# Fitting a helical minibinder to an insect F5/8 type C domain

A surface that mixes aromatic rings, exposed backbone and charged side chains poses a difficult chemical problem. A binder must cover the nonpolar parts while supplying partners for any polar groups it takes away from water. Here that surface was formed mostly by the loops of an F5/8 type C domain-containing protein from Hemiptera, and the binder was a helical protein of 70 residues. All structures, and every gain, loss or tie described here, were computed rather than measured.

Target sequence: MNFQHFECRVSSVLNRDVKQYGKKYLFDENEETCWSSDQGSPQWIEVVFNEEKTISSIIIQFQGGFVGQDCIFEIKTPQASQIDHPFYPDDINTPQIFNFEKICAKSVRIVFKKSTDFFGRIVIYRLSFVNSLIF

Starting binder: MVDELLEFIETEDPAWLKSILESMQAYLSRKYGREISGREALARVAAGEGAQFAGAFARIKRLYRRKLAQ

Co-folded model of the target and the binder:
Amino acid sequence: MNFQHFECRVSSVLNRDVKQYGKKYLFDENEETCWSSDQGSPQWIEVVFNEEKTISSIIIQFQGGFVGQDCIFEIKTPQASQIDHPFYPDDINTPQIFNFEKICAKSVRIVFKKSTDFFGRIVIYRLSFVNSLIF
Amino acid sequence: MVDELLEFIETEDPAWLKSILESMQAYLSRKYGREISGREALARVAAGEGAQFAGAFARIKRLYRRKLAQ
């Protein structure tokens, strides 16, 4: 699926029901809609930018109870190197900000090795890549 | 209100509402070392147990109220 400035892929969708739970709901800025993975671990999201993008933060809003555990941002640069940033979300429903040193990214793969859901499911309302110029 | 929310979850499709209830049940079952029914899970979350589910519970209530307004 090609969004405004990137392509996105996800590991799974609950009951393969892309219409209700598909990846497009990660980016529609609507708290009434979400991407919901199927059961099992690991789950992942992959975003490939049409043009390389400088980012310093990733913002994720999970559904509490369906939050990733032991997670990694796998960031690929235009020079084909990969930088891994482990991150550890809290099991809450509000948006969470994960900061790192500014980096030019060709793609980002977000890996959720486990979930706070017993069945391994991940539910996300919102995903954003940010390059803040405000200090 | 719990009985009405339980019926709403059980009769509505999308499957997401049911998976929230399943997650609540699994969490509480593990915490208490016994099977927890959907009704008990909702009642306990409504009373403040499983703070991680507070947002999901509020969303279930909002969706139920929206259904009633149709």

In the starting model, binder helix 2 ran past target Y21, F66, D117, F118 and R121. Helix 4 met target G65, D91 and Y125 and formed salt bridges with target E32. Each step made one or two replacements in the best design so far and was compared with it.

## Step 1: S19→A/F53→H

The S19→A/F53→H variant was expected to be a weaker binder than the start. In helix 2, S19 had rested against target R121 and made a backbone hydrogen bond to it, while F53 in helix 4 had covered target G65. The variant could not be placed reliably on the target, so its contacts were unknown. Either the lost hydroxyl or the smaller, more polar ring could have been responsible.

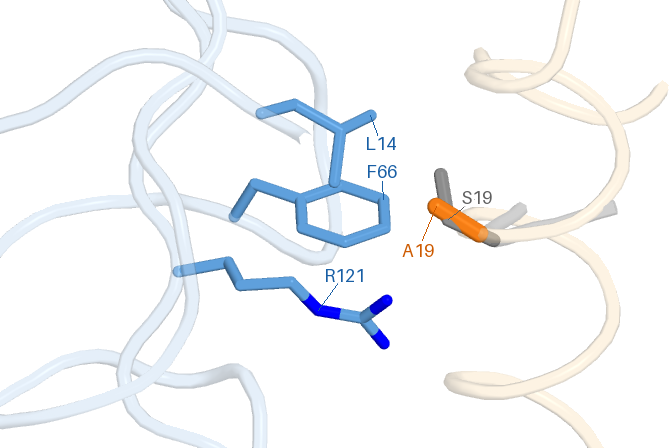
S19→A near target L14, F66 and R121, with the old side chain gray, the new one orange and target residues blue. Here and below, any dashes link polar atoms that lie close in one sampled model; the discussion ignores those that don't recur across predictions.

## Step 2: S19→K

S19→K was also predicted to weaken binding, and it left the binder's position uncertain. Lysine would put a long, positively charged side chain where a small serine had met target R121. Crowding and charge repulsion were both plausible causes.

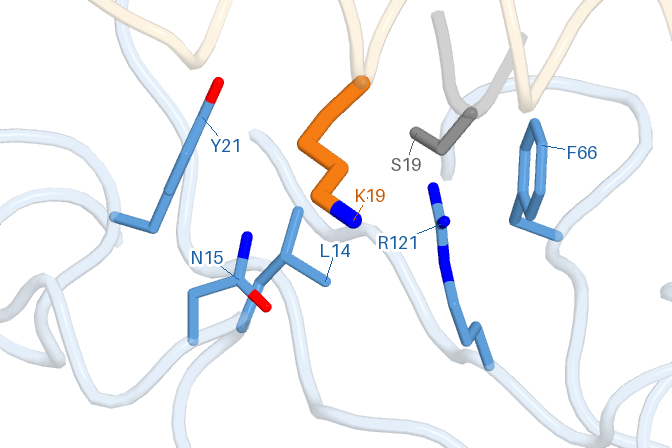
S19→K beside target N15, Y21, F66 and R121.

## Step 3: S23→T

With S23→T, a weaker binder was expected. S23 in helix 2 had touched target F66 and hydrogen-bonded to target D117, but no dependable model of the complex emerged with threonine. Because threonine keeps the hydroxyl, its extra methyl group may have been too much for the space.

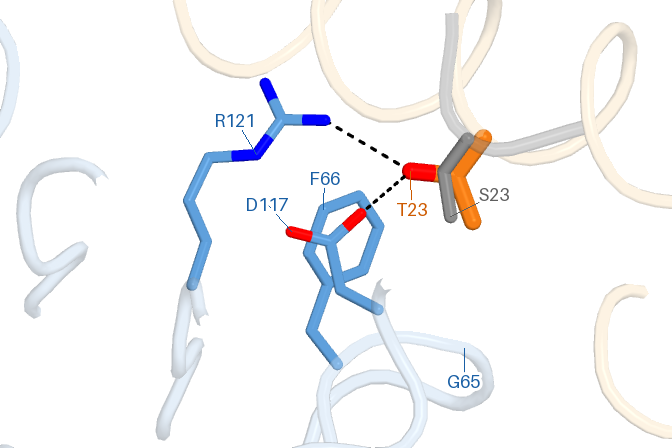
S23→T among target G65, F66, D117 and R121.

## Step 4: E22→P

E22→P lowered the predicted affinity. E22 had formed a salt bridge with target R121, and the variant had no well-defined placement. Proline removes the charge and also lacks the backbone NH that a helix needs, so it may have disturbed helix 2 itself.

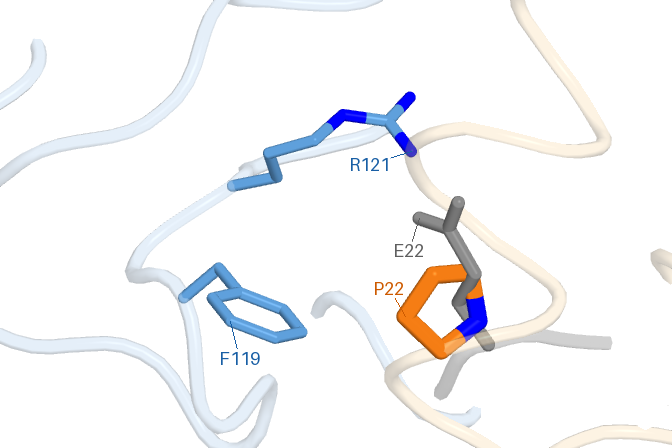
E22→P near target F119 and R121.

## Step 5: S19→W/E22→Y

The pair S19→W/E22→Y was expected to give a weaker binder. Large aromatic groups replaced the serine and glutamate that had met target R121, and the model of the complex became unreliable. Such rings can stack against arginine, but there may have been no room for them here. Their separate effects were unknown.

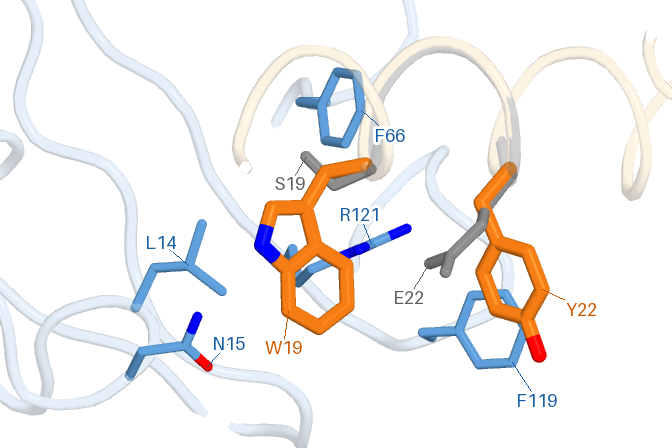
S19→W/E22→Y laid onto the earlier design's pose, near target F66, F119 and R121.

## Step 6: E22→I/R66→E

Binding was predicted to weaken with E22→I/R66→E. Both original residues had made salt bridges, E22 with target R121 and R66, in helix 4, with target E32. Isoleucine cannot form one, and glutamate would probably repel E32. With no trustworthy pose, neither replacement could be singled out.

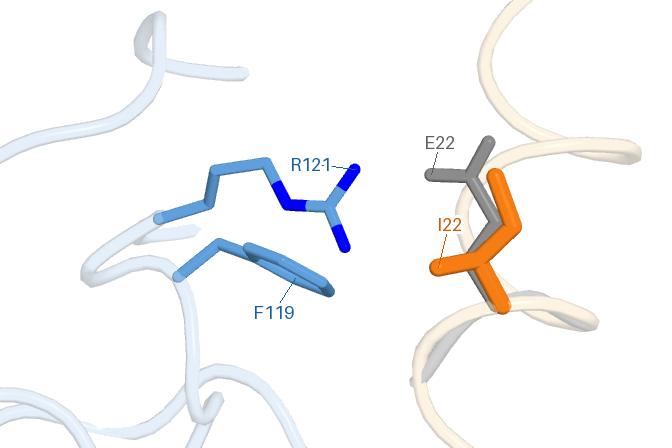
E22→I laid onto the earlier design's pose, beside target F119 and R121.

## Step 7: R59→F

R59→F was expected to bind about as well as the start. R59 in helix 4 had lain against target E32 and Y125 and hydrogen-bonded to the E32 backbone, whereas phenylalanine only touched E32. Elsewhere, binder S19 gained a hydrogen bond to target R121 and binder E22 lost its salt bridge. The tie suggested that arginine was dispensable at 59, and the starting design remained the best so far.

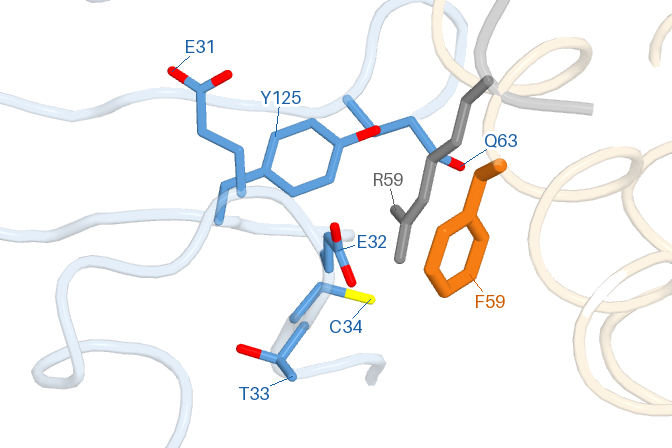
R59→F near target E31, E32, Q63 and Y125.

## Step 8: W16→Y

W16→Y was expected to make a much stronger binder. Tryptophan, early in helix 2, had contacted target Y21 and C34 and made a backbone hydrogen bond to Y21. Tyrosine lost that bond but kept both neighbors, reached target L14 and hydrogen-bonded to target Q63. A ring with a polar tip apparently suited a spot with both nonpolar and polar partners. This variant became the best design so far.

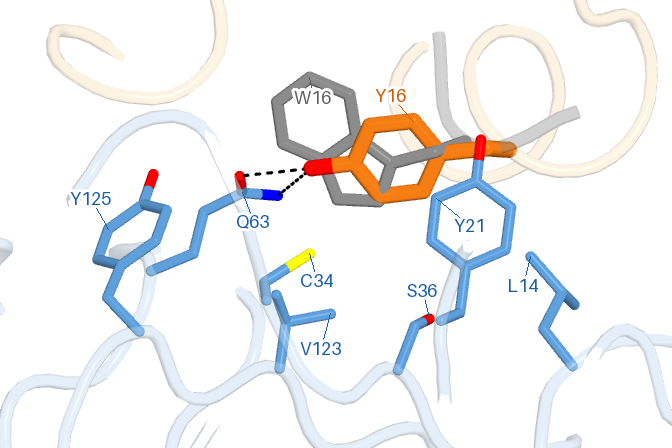
W16→Y among target L14, Y21, C34 and Q63.

## Step 9: D13→A

A much weaker binder was expected from D13→A. D13, in the loop before helix 2, had hydrogen-bonded to target Y21, while alanine made no lasting contact. Binder Y16 also lost its contact with target L14 and its bond to target Q63. New backbone bonds from binder A15 and Y16 to target Y21 evidently did not compensate, nor did a hydrogen bond from binder S19 to target R121. The aspartate may have helped hold this end of the helix in position.

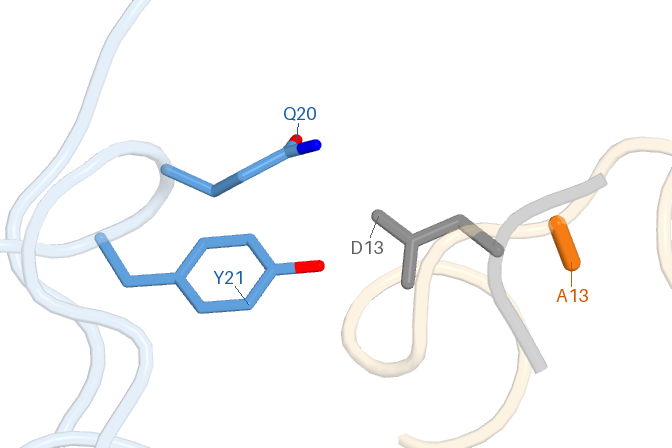
D13→A beside target Q20 and Y21.

## Step 10: I20→T/R59→A

Together, I20→T/R59→A were expected to yield a stronger binder. Threonine in helix 2 kept isoleucine's contact with target F66 and added a hydrogen bond to target R121, a fitting use of its methyl and hydroxyl groups. Alanine gave up arginine's contacts with target E32 and Y125 and its bonds to the backbone of target E31 and E32, and merely grazed target Q63.

Helix 2 also adjusted. Its A15 reached target N15, its A26 reached target F119, and its Y16 left target C34. S19 traded its earlier contacts with target R121 for a different hydrogen bond to it. Neither replacement was tested alone, so the credit belonged to the pair, and both were carried forward.

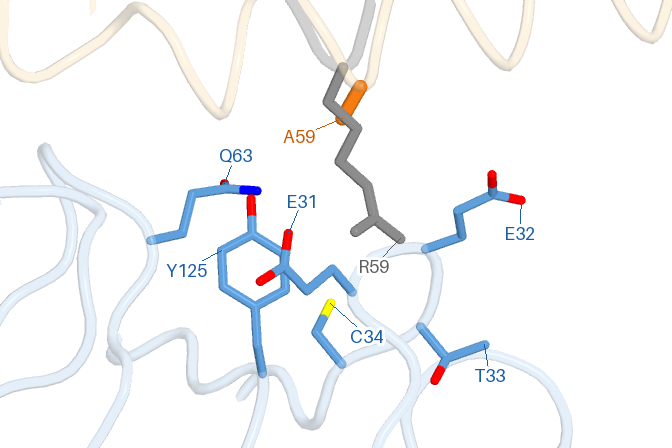
R59→A near target E31, E32, Q63 and Y125.

## Step 11: A15→I

A15→I left the expected binding about the same. At the beginning of helix 2, alanine and isoleucine both rested against target N15. The added bulk found no new partner, and alanine was kept.

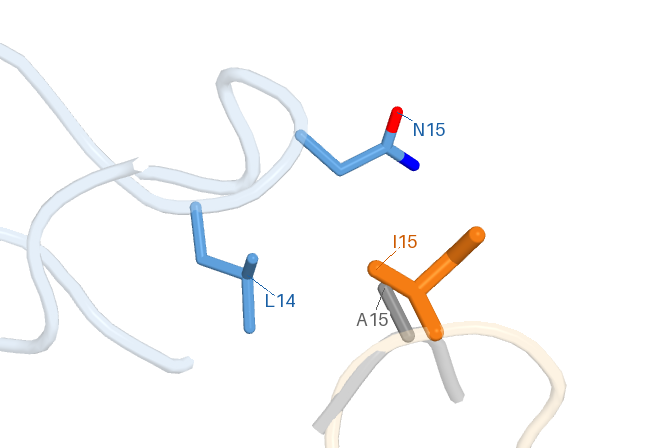
A15→I next to target L14 and N15.

## Step 12: E22→W

The E22→W variant was expected to be a much weaker binder. By this stage E22 only brushed target F119, whereas tryptophan lay against it, so the contacts did not explain the loss. Every variant at 22 had removed the negative charge and fared worse, hinting that glutamate mattered even without a persistent salt bridge.

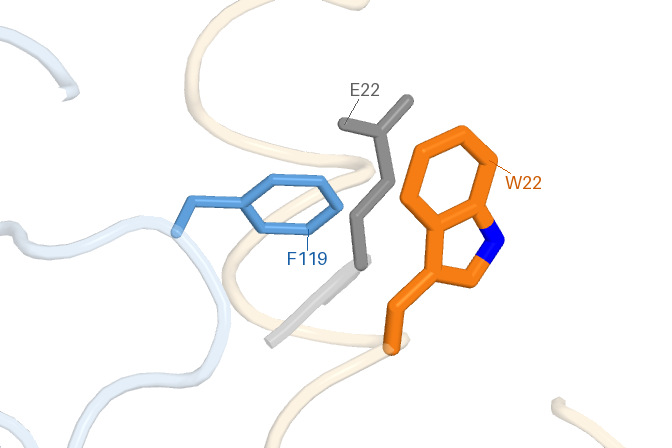
E22→W beside target F119.

## Step 13: S23→F

Predicted affinity fell sharply with S23→F, and the binder had no convincing placement. Phenylalanine could not reproduce serine's hydrogen bond to target D117, and its ring was probably too large for the space beside target F66.

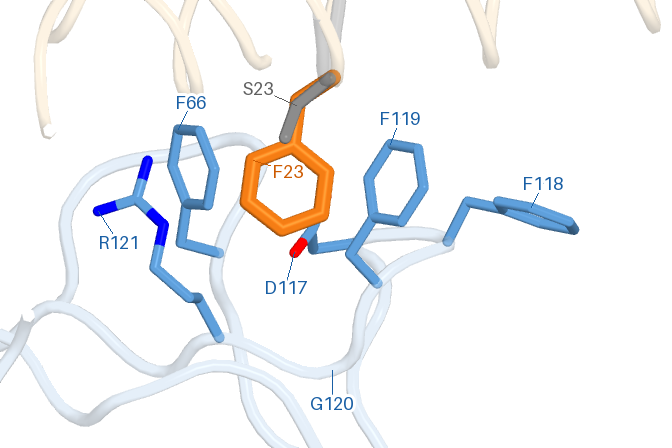
S23→F laid onto the earlier design's pose, among target F66, D117, F118 and R121.

## Step 14: F53→Y/G55→P

F53→Y/G55→P was expected to produce a much weaker binder. In helix 4, F53 had covered target G65 and F66, and G55 had lightly touched target Q63, N93 and Y125. The variant's pose was unresolved. Proline may have distorted the helix, or the tyrosine hydroxyl may have lacked a partner.

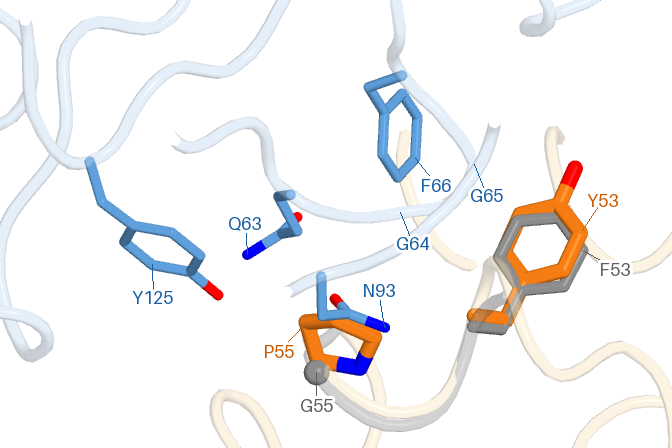
F53→Y/G55→P laid onto the earlier design's pose, near target Q63, G65, F66 and N93.

## Step 15: Y16→F/F53→M

For Y16→F/F53→M, the prediction was a much weaker binder. Phenylalanine stayed against target L14 and Y21 but, lacking the hydroxyl, lost the bond to target Q63. Methionine kept target G65 but lost target F66. Although binder S19 settled against target R121, binder T20 lost its bond to that arginine and binder Q52 left target G65. Either replacement could have caused the decline.

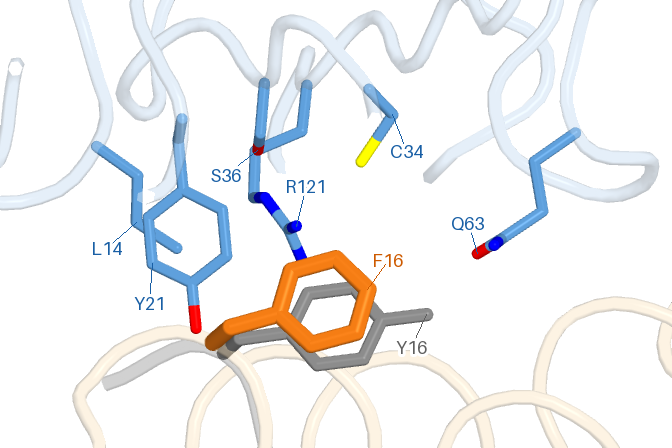
Y16→F among target L14, Y21, Q63 and R121.

## Step 16: S23→N

S23→N was expected to be a much weaker binder as well, and its placement was uncertain. Asparagine can donate hydrogen bonds, yet it did not stand in for serine beside target F66 and D117. Threonine, phenylalanine and asparagine are all larger than serine, making limited space the simplest inference.

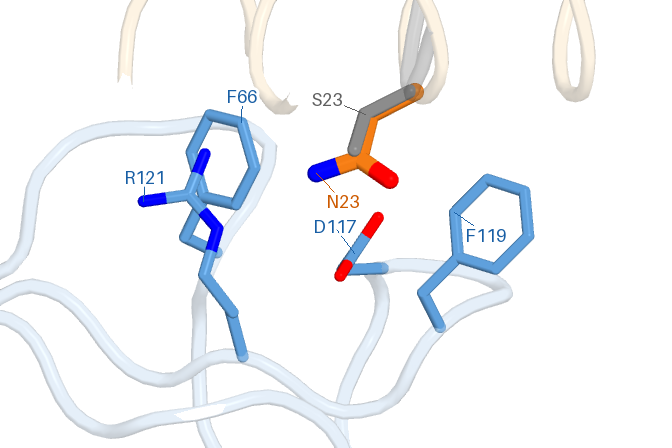
S23→N laid onto the earlier design's pose, near target F66, D117 and R121.

## Step 17: P14→D

With P14→D, the design was expected to be a much stronger binder. Proline, in the loop before helix 2, had made no consistent contact. Aspartate hydrogen-bonded to target Q20 and Y21 and lay against Y21, while binder S19 regained close contact with target R121. A carboxylate is a good hydrogen-bond acceptor and probably helped fasten the loop to this polar edge. The replacement was kept.

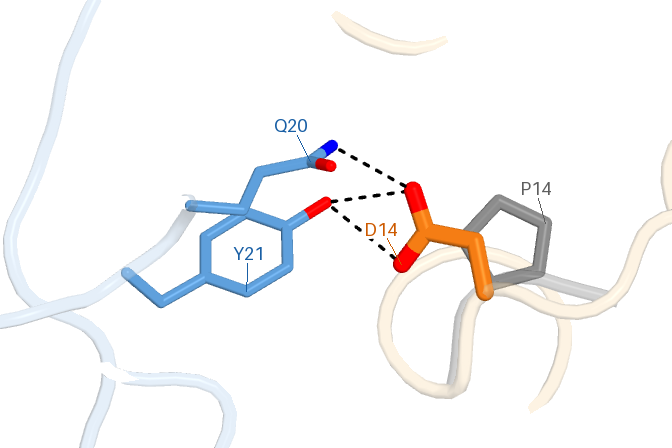
P14→D beside target Q20 and Y21.

## The resulting design

The best design overall carried P14→D/W16→Y/I20→T/R59→A. It was expected to be a much stronger binder than the start, and its interface was modelled with confidence.

Final binder: MVDELLEFIETEDDAYLKSTLESMQAYLSRKYGREISGREALARVAAGEGAQFAGAFAAIKRLYRRKLAQ

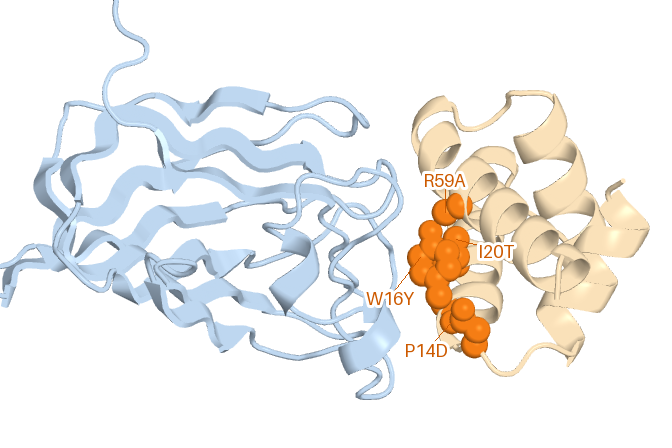
The whole final complex, with the target pale blue, the binder pale orange and side chains that differ from the start as orange spheres.

## What this target wants from a binder

The predictions favored aspartate at binder position 14, facing target Q20 and Y21, and tyrosine at 16, lying against target L14 and Y21 while bonding to Q63. Aspartate at 13 was preferred to alanine, although it was not among the final contacts. Further along helix 2, they favored small hydroxyl-bearing side chains: S19 and T20 for target R121, and S23 for target D117, with the latter two also touching target F66. Binder A26 and R30 met target F118 but were never varied.

On helix 4, the favored design placed F53 over target G65 and F66, Q52 near target D91 and N93, and R62 and R66 by target E32. Of these, F53 and R66 were changed only in pairs, and Q52 and R62 not at all, so their individual importance remained uncertain. Position 59 did not appear to need arginine, and 15 tolerated extra bulk without benefit.

The predictions argued against enlarging S23, putting lysine at 19 or exchanging E22 for a nonpolar residue. Both variants with a new helical proline also fared worse. Overall, they favored compact side chains that kept the nonpolar contacts while offering a hydrogen bond to a nearby target group.